# Mutating an antibody Fv against UPF0102 protein ID47_10260

The target is UPF0102 protein ID47_10260, from Alphaproteobacteria.

Target sequence (residues written without a prefix): MKWTSYTKGLAAEYLASLFLLFKGYIPQARRYKTPWGEIDLIVKRGKTLVFVEVKKRKYLNCGLEAITAKQRKRIEKAGQVYLGSVNIDFNTVRFDVVIATPKRFYHLKDAWRTV

Starting Fv (heavy chain H: and light chain L:, each numbered sequentially): VH: DVQLQESGPSLVKPSQTLSLTCSVTGDSKTYSAWSWIRKFPGNRLEYMGYVFSSEFTYYNPSLKSRISITRDTSKNQYYLDLNSVTTEDTATYYCANQALNYWGQGTLVTVSA VL: DIVLTQSPATLSVTPGNSVSLSCRASQSIMKFLHWYQQKSHESPRLLIKAASERASGIPSRFSGSGSGTDFTLSINSVETEDFGMYFCQQSASPTKTFGGGTKLEIK

Co-folded model of the target and the binder:
Amino acid sequence: MKWTSYTKGLAAEYLASLFLLFKGYIPQARRYKTPWGEIDLIVKRGKTLVFVEVKKRKYLNCGLEAITAKQRKRIEKAGQVYLGSVNIDFNTVRFDVVIATPKRFYHLKDAWRTV
Amino acid sequence: DVQLQESGPSLVKPSQTLSLTCSVTGDSKTYSAWSWIRKFPGNRLEYMGYVFSSEFTYYNPSLKSRISITRDTSKNQYYLDLNSVTTEDTATYYCANQALNYWGQGTLVTVSA
Amino acid sequence: DIVLTQSPATLSVTPGNSVSLSCRASQSIMKFLHWYQQKSHESPRLLIKAASERASGIPSRFSGSGSGTDFTLSINSVETEDFGMYFCQQSASPTKTFGGGTKLEIK
């Protein structure tokens, strides 16, 4: 798979969706918009429902920066809106980060937990 | 299609716990989450919360200290417990699926001394 | 909480005429607005989801419009079975809320 560090945001999210699909994560929604914010990807594998933030960075180290508490709460609230809007079978909710670099994707599972 | 039926006592005394059961039949395995809603005298509707087949729940903050919604997936039953009731909890109680497009028939619960 | 204000509280109409019911949200709810009908002694029935999407089995005389804070339910050529209560409901926040209702009655 060809990679560039300058893939447009839309293309990076689409490619991240394909990357996760090959890992068995079935897409549920992309760019899910709510009044509280937007979730880049929502995917499911088995009974695990995953809300995914896609970061586009030149190097992995640049993508490891912490997501702010404010942004985490916004994503969590948007996730609650999604769960209140859909009927979906799951036992686990997880928040992941996918870092898109020119060389490859990095999948950071369970990047934070709700408090 | 799915069918929902509420059951439980129609009269509860103040300070007691109101306990209701939602029994789900039909295509129940198509749906993984169930909600409770109540309608007060005067036609005001209040969303109370939901439970998924998993342990994930959501409760209306106005009820959070008093409400519990639980499930027994083997019986396809979902339960509402509302603690420390007052006469202001008198309402018709409905269960529904998450999308609120399938509703039970409702059960009137009166709270009185 | 997001407050939904419905107007008018009561709407009297002769069958065959068309009506519009209003729902206003206290803040933007995008298209996360749904419409329900409730007749006497019945449970609520979903009419319109996501502001404008007609639910399965709902006659085409029902339509919904709006986005953000102002929403409208339109009923073209009201029929006698349409009389009853109409509620809007938002799902834009984790705590769903309902409007106070509009009673549609025969004139």
């Amino acid at each position: 798979m060809k990679w560039t560090s300058y893939t447009k945001g839309l293309a990076a999210e689409y490619l991240a969706s394909l990357f996760l699909l090959f890992k068995g994560y079935i897409p549920q929604a992309r760019r899910y918009k709510t009044p509280w914010g937007e979730i880049d990807l929502i995917v499911k594998r088995g009974k695990t429902l995953v809300f995914v933030e896609v970061k586009k960075r030149k190097y992995l180290n640049c993508g490891l920066e912490a997501i702010t508490a404010k942004q985490r709460k916004r994503i969590e609230k948007a996730g609650q809106v999604y769960l209140g809007s859909v009927n979906i079978d799951f036992n686990t909710v997880r928040f992941d980060v996918v870092i898109a670099t020119p060389k490859r994707f990095y999948h950071l599972k369970d990047a934070w937990r709700t408090v | 299609d799915v069918q929902l039926q509420e059951s439980g006592p129609s009269l509860v005394k103040p300070s007691q716990t109101l306990s209701l059961t939602c029994s789900v039949t039909g295509d129940s395995k198509t749906y993984s989450a169930w909600s409770w809603i109540r309608k007060f005298p005067g036609n005001r509707l209040e969303y109370m919360g939901y439970v998924f087949s998993s342990e994930f729940t959501y409760y209306n903050p106005s009820l959070k200290s008093r409400i519990s919604i639980t499930r027994d997936t083997s019986k396809n039953q979902y339960y509402l417990d509302l603690n420390s009731v007052t006469t202001e909890d008198t309402a018709t109680y409905y269960c529904a699926n998450q999308a609120l497009n399938y509703w039970g028939q409702g059960t009137l619960v009166t709270v009185s001394a | 909480d997001i407050v939904l204000t419905q107007s008018p509280a009561t709407l009297s109409v002769t069958p065959g005429n068309s009506v519009s019911l209003s729902c206003r949200a206290s803040q933007s709810i995008m298209k996360f607005l749904h419409w329900y009908q409730q007749k006497s002694h019945e449970s609520p029935r979903l009419l319109i989801k996501a502001a404008s999407e007609r639910a399965s089995g709902i006659p085409s005389r029902f339509s919904g419009s709006g986005s953000g804070t102002d929403f409208t339910l339109s009923i073209n050529s009201v029929e006698t079975e349409d009389f009853g209560m109409y509620f809007c409901q938002q799902s834009a926040s984790p705590t769903k809320t309902f409007g106070g209702g509009t009673k549609l009655e025969i004139k």

None of these binders has been made or tested, so every structure and binding effect here is a prediction.

## Candidate 1: H:Ser32Lys

With H:Ser32Lys in CDR-H1, the antibody is predicted to bind more tightly than the starting design. The serine hydrogen-bonds to the backbone of target Asp89, while its own backbone bonds to Asn87. Lysine keeps the Asn87 bond and trades the other for packing along Asn87, Ile88 and Asp89.

Elsewhere, H:Tyr50 gains contact with Gly84 and H:Gln98 with Ser85, while H:Tyr31 eases off Asn87 and L:Phe32 off Val81. Lysine probably helps by covering more of the target loop and bringing a positive charge near the acidic Asp89. This becomes the working design.

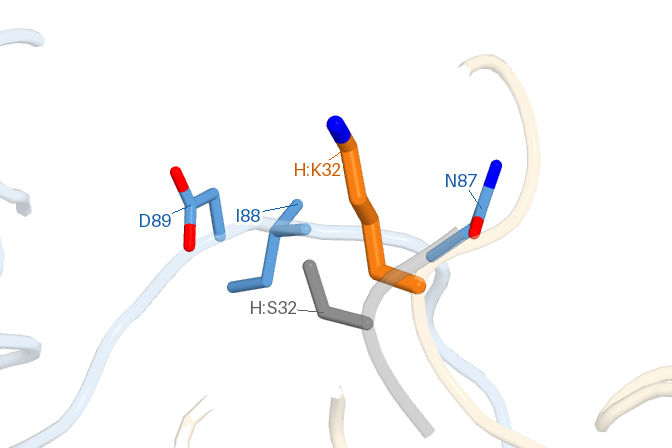
H:Ser32Lys beside Asn87, Ile88 and Asp89, with the old side chain in gray, the new one in orange and target residues in blue. Dashes in these pictures mark polar contacts in a single prediction; the text follows the consensus of the predictions, so the two can differ.

## Candidate 2: L:Ala92Gly and L:Ser93Pro

If L:Ala92Gly and L:Ser93Pro are built into CDR-L3, the target is expected to find the antibody a far looser partner. L:Ala92 rests against Pro35 and makes a backbone hydrogen bond to Trp36; glycine loses both. The new proline keeps the serine's contact with Trp36 and reaches Lys77, which L:Pro94 lets go.

Other light-chain residues gain packing on Trp36 and Val81, but heavy-chain packing on Gly84 and Ser85 drops. Proline restricts the backbone and may bend the loop out of its bonding geometry, although this pair cannot separate the two effects. It is set aside.

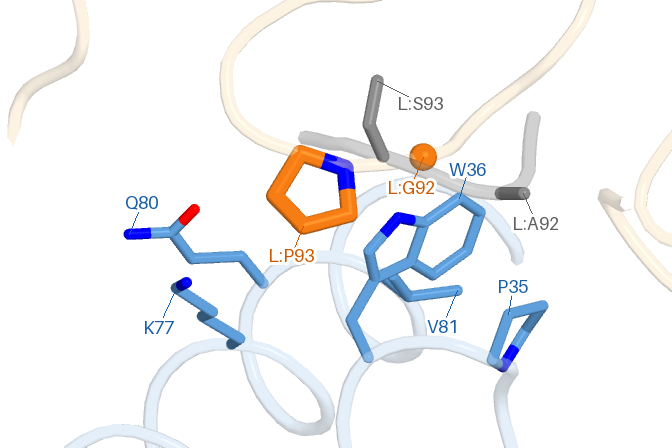
L:Ser93Pro and L:Ala92Gly with target Pro35, Trp36, Lys77, Gln80 and Val81.

## Candidate 3: H:Phe52Ile

Next is H:Phe52Ile in CDR-H2, and the predicted call is little change in binding. Isoleucine lies against Phe90 as phenylalanine does, though H:Ser54 loses contact with Asn91 and L:Ser93 with Trp36. Meeting Phe90 apparently does not require an aromatic ring. The working design stays as it is.

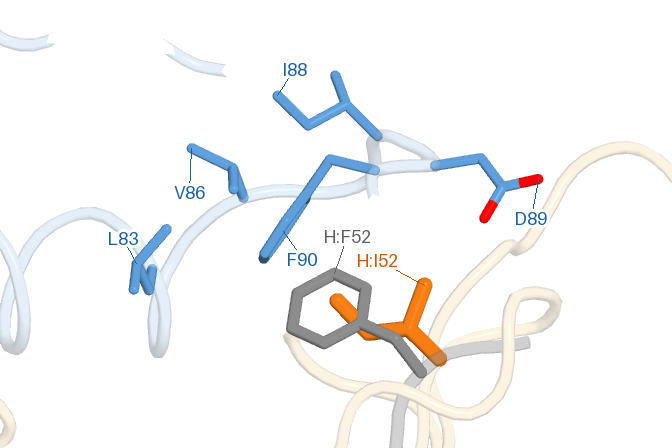
H:Phe52Ile with target Leu83, Val86, Ile88, Asp89 and Phe90.

## Candidate 4: H:Ser53Asn and H:Phe56Tyr

The CDR-H2 pair H:Ser53Asn and H:Phe56Tyr is predicted to bind more tightly than the working design. Neither serine nor asparagine at H:53 holds a lasting contact with the target. At H:56, tyrosine preserves the ring's packing against Leu83, Phe90 and Val93 and adds a hydrogen bond to Gln80 on the target helix.

L:Ile2 also picks up Trp36, while the H:Ser54 contact with Asn91 and the H:Gln98 contact with Ser85 disappear. A hydroxyl finding a partner at the edge of a hydrophobic patch is a plausible explanation, but neither mutation is tried alone. Both are carried forward.

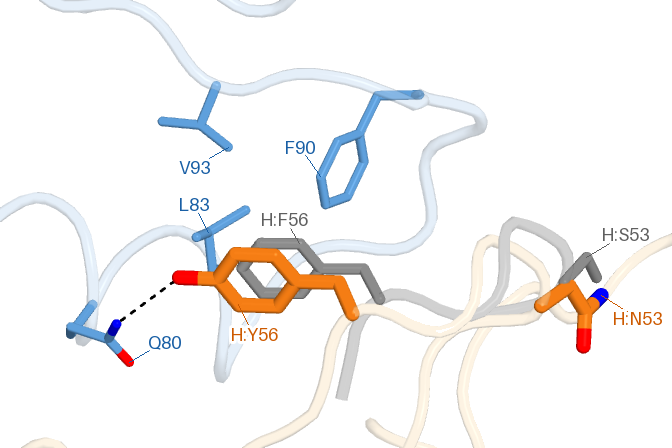
H:Phe56Tyr and H:Ser53Asn with target Gln80, Leu83, Phe90 and Val93.

## Candidate 5: H:Gln98Leu

Put H:Gln98Leu into CDR-H3, and the target is predicted to get a much looser partner. Glutamine hydrogen-bonds to the backbone of Leu83 and sits against Gly84. The leucine variant cannot be placed reliably on the target, so its contacts are unknown. Leucine's side chain cannot form hydrogen bonds and may be a poor neighbor for exposed backbone. Glutamine stays.

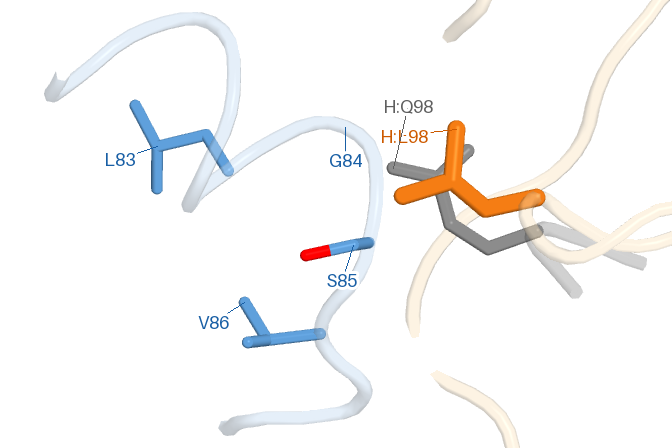
H:Gln98Leu overlaid on the earlier design's pose, with target Leu83, Gly84, Ser85 and Val86.

## Candidate 6: H:Ala33Gly, H:Phe52Lys and L:Ala92Gly

For H:Ala33Gly, H:Phe52Lys and L:Ala92Gly, spread across three CDRs, the prediction is enhanced binding. H:Phe52 offers only nonpolar contact, with Leu83 and Phe90. Lysine still leans on Phe90 and also hydrogen-bonds to the backbones of Val86 and Ile88, a natural use of a long hydrocarbon stem with an amino tip.

Next door, H:Asn53 and H:Ser54 form new hydrogen bonds to Asp89, and H:Ser54 gives up its bond to the Phe90 backbone. H:33 only grazes Asn87 before and after. L:Gly92 loses the Pro35 packing but this time keeps its backbone bond to Trp36, while L:Ile2 leaves that tryptophan.

The new CDR-H2 network may drive the gain, though no single mutation can claim it. All three join the working design. Glycine's acceptance at L:92 also suggests that candidate 2 suffers from the proline or from the combination.

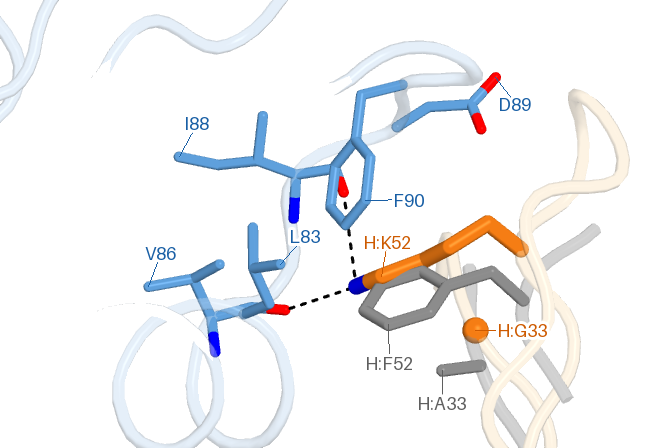
H:Phe52Lys and H:Ala33Gly with target Leu83, Val86, Ile88, Asp89 and Phe90.

## Candidate 7: L:Pro94Ser

With L:Pro94Ser in CDR-L3, modelled binding is far looser than the working design's. Proline sits against Lys77 and Gln80 on the helix. The serine variant docks differently, with L:Ser94 touching Phe90 and bonding to the backbones of Ile88 and Phe90. Those bonds belong to another arrangement, so they are no addition to the existing interface. Proline may help hold the loop in shape, and it is retained.

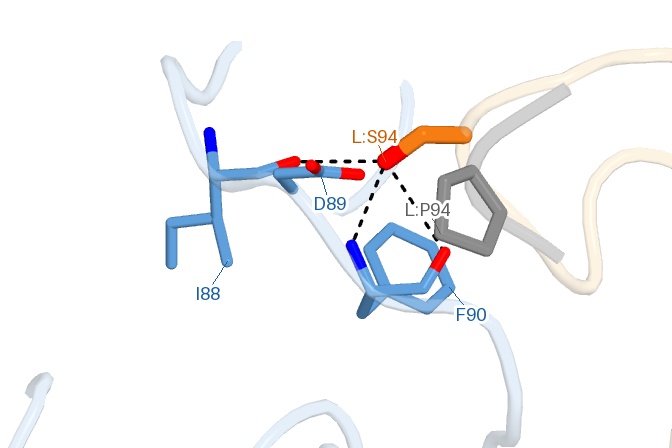
L:Pro94Ser with the old binder overlaid on the new pose, beside target Ile88, Asp89 and Phe90.

## Candidate 8: L:Pro94Val

If L:Pro94Val goes in instead, the antibody is expected to be a looser partner. Valine touches the same Lys77 and Gln80, so the contacts do not explain the loss. The penalty is smaller than serine's, which suggests that valine replaces some of proline's nonpolar surface but not its backbone constraint. The mutation is dropped.

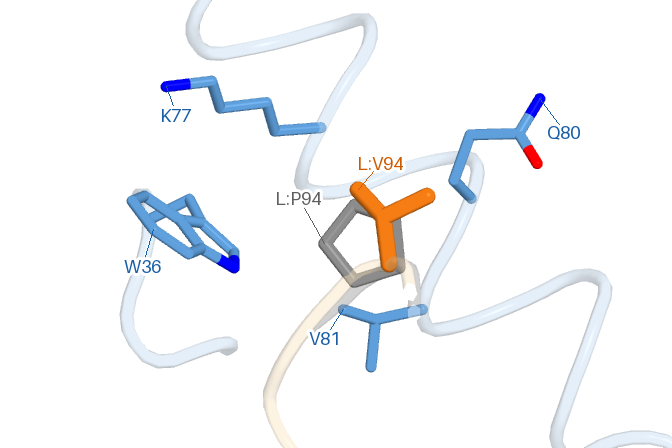
L:Pro94Val with target Trp36, Lys77, Gln80 and Val81.

## Candidate 9: L:Ser91Ala

The predicted call on L:Ser91Ala, also in CDR-L3, is essentially unchanged binding. Both residues merely brush Val81, so the serine hydroxyl seems to contribute little at the interface. The working design keeps serine.

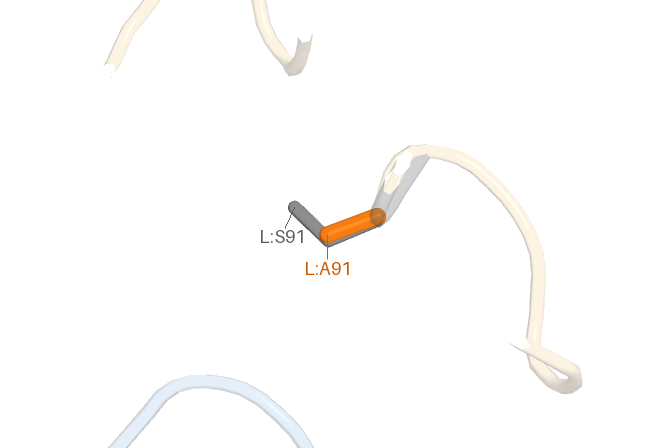
L:Ser91Ala, with no target residue near enough to draw.

## Candidate 10: H:Lys52Glu, H:Tyr56Leu and L:Ser28Thr

Together, H:Lys52Glu, H:Tyr56Leu and L:Ser28Thr are computed to bind far more loosely than the working design. No dependable docking emerges, leaving only the old contacts to reason from.

Glutamate cannot donate the hydrogen bonds that H:Lys52 makes to Val86 and Ile88, and it would put negative charge near Asp89. Leucine lacks both the H:Tyr56 hydroxyl that bonds to Gln80 and the ring that covers the hydrophobic patch. L:Ser28, in CDR-L1, hardly reaches Pro35, making the two CDR-H2 mutations the likelier causes. None is kept.

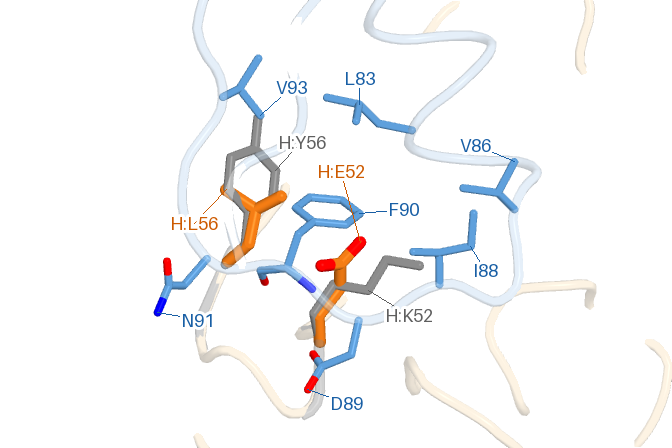
H:Tyr56Leu and H:Lys52Glu overlaid on the earlier design's pose, with target residues including Leu83, Val86, Ile88, Asp89 and Phe90.

## Candidate 11: H:Tyr31Phe

Build H:Tyr31Phe into CDR-H1, and the target is predicted to meet much the same partner. Either ring makes only glancing contact with Asn87, so removing the hydroxyl probably costs nothing important. Tyrosine remains.

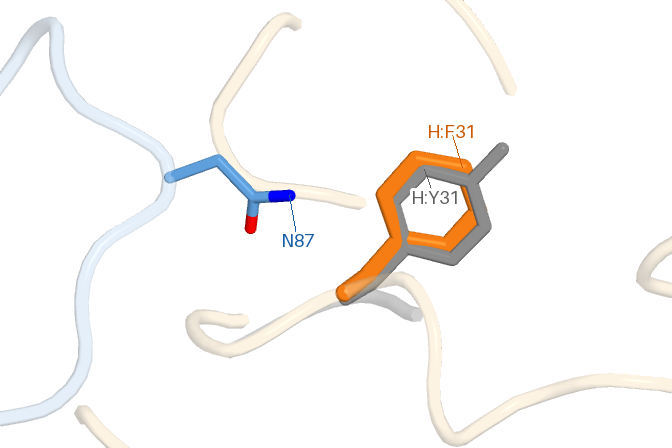
H:Tyr31Phe beside target Asn87.

## Candidate 12: H:Tyr50Trp

For H:Tyr50Trp in CDR-H2, the prediction is no real effect on binding. Tyrosine rests on Gly84, and the larger tryptophan extends to Leu83 and Phe90 as well. H:Lys52 gains a bond to the Leu83 backbone, but H:Tyr56 loses its bond to Gln80. The gains and the loss may cancel, and the mutation is not adopted.

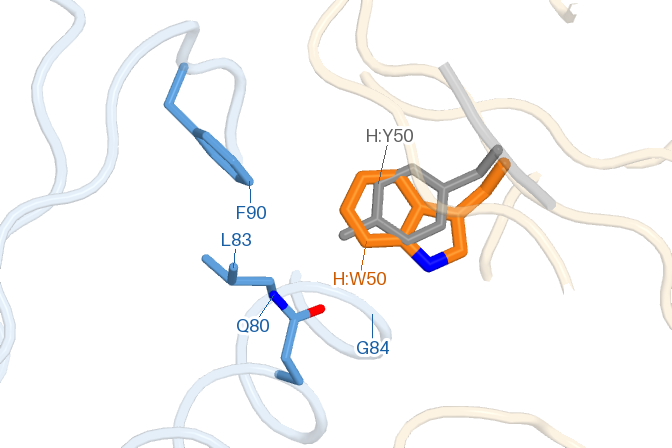
H:Tyr50Trp with target Gln80, Leu83, Gly84 and Phe90.

## Candidate 13: L:Ser28Thr

On its own, L:Ser28Thr is predicted to be on par with the working design. Threonine, like serine, only skims Pro35. This supports the reading that candidate 10's loss comes from one or both heavy-chain mutations. Serine stays.

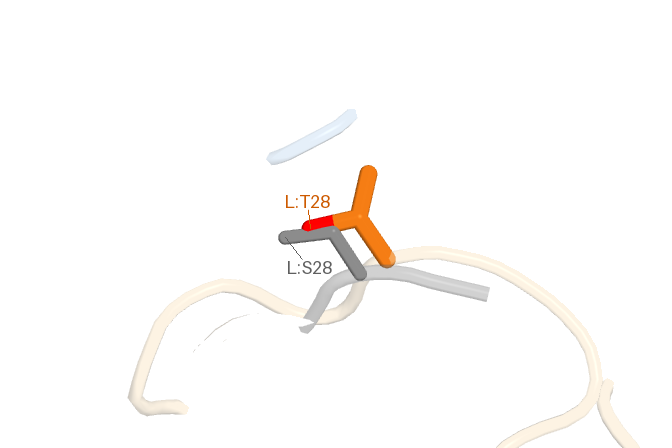
L:Ser28Thr, with no target residue within drawing range.

## Candidate 14: H:Gln98Ser, L:Met30Arg and L:Pro94Tyr

If H:Gln98Ser, L:Met30Arg and L:Pro94Tyr are introduced together, the expected result is a far looser partner. The variant has no trustworthy placement, and each mutation replaces a residue in contact with the target.

Serine may be too short for glutamine's bond to Leu83. In CDR-L1, L:Met30 lies across Lys33, Thr34 and Pro35, where arginine could be repelled by the lysine. Tyrosine puts a bulky ring where proline meets Lys77 and Gln80. The blame cannot be divided, and all three are discarded.

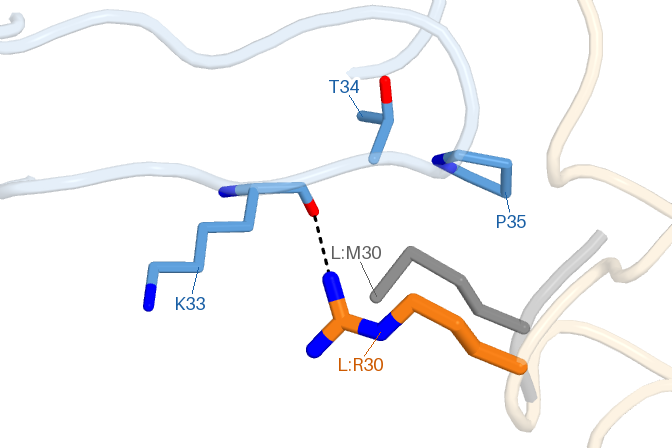
L:Met30Arg with target Lys33, Thr34 and Pro35.

## Candidate 15: H:Gln98His and L:Ser91Trp

With H:Gln98His and L:Ser91Trp, the predicted call is about the same binding. Histidine exchanges glutamine's Leu83 bond and Gly84 contact for packing on Val86 and Asn87. At L:91, where serine scarcely meets Val81, tryptophan settles against Ser85.

The Leu83 bond therefore seems replaceable in this setting, although it is unclear whether histidine suffices or tryptophan compensates. The working design is unchanged.

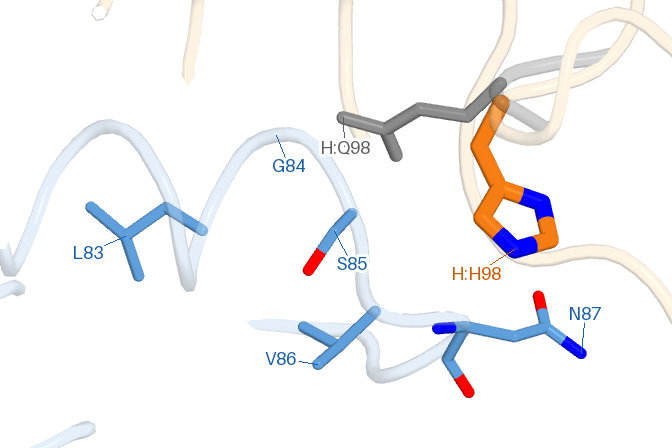
H:Gln98His with target Leu83, Gly84, Ser85, Val86 and Asn87.

## The final design and what the target wants

The best design is candidate 6, predicted to bind far better than the start and modelled with a confident interface. It carries H:Ser32Lys, H:Ala33Gly, H:Phe52Lys, H:Ser53Asn, H:Phe56Tyr and L:Ala92Gly.

Final sequence: VH: DVQLQESGPSLVKPSQTLSLTCSVTGDSKTYKGWSWIRKFPGNRLEYMGYVKNSEYTYYNPSLKSRISITRDTSKNQYYLDLNSVTTEDTATYYCANQALNYWGQGTLVTVSA VL: DIVLTQSPATLSVTPGNSVSLSCRASQSIMKFLHWYQQKSHESPRLLIKAASERASGIPSRFSGSGSGTDFTLSINSVETEDFGMYFCQQSGSPTKTFGGGTKLEIK

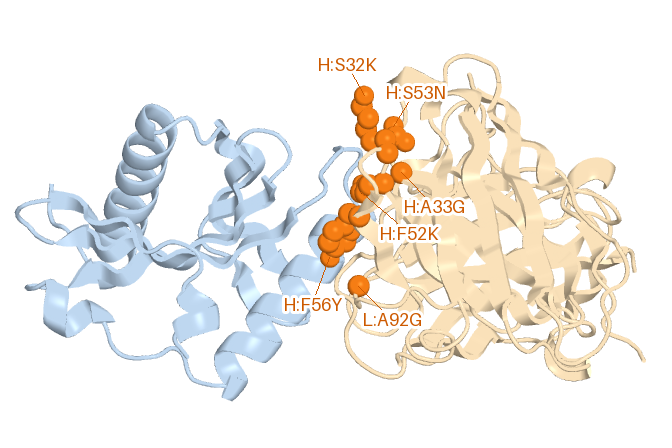
The final complex, with the target in pale blue, the binder in pale orange and side chains that differ from the start as orange spheres.

Along the target loop from Val86 to Asn91, the predictions favor long, positively charged side chains and hydrogen-bond donors. H:Lys32, the only gain isolated by a single mutation, lies along Asn87 to Asp89. H:Lys52 bonds to the loop's backbone, H:Thr30 holds Asn87, and H:Asn53 and H:Ser54 engage Asp89.

Around the helix, they favor packing combined with polar contacts: tyrosine at H:56 to cover Leu83, Phe90 and Val93 while bonding to Gln80, an aromatic ring at H:50, a sizeable polar residue at H:98 and proline at L:94. L:Lys96 adds a bond to the Gly84 backbone. From Lys33 to Trp36, the modelled interface relies on nonpolar packing by L:Met30 and L:Phe32 and on a CDR-L3 backbone that can bond to Trp36.

The predictions argue against replacing L:Pro94 or putting leucine at H:98. Glutamate at H:52, leucine at H:56, serine at H:98, arginine at L:30 and proline at L:93 are also suspect, though each appears only in combination. Conservative swaps at the peripheral H:31, L:28 and L:91 are predicted to change little.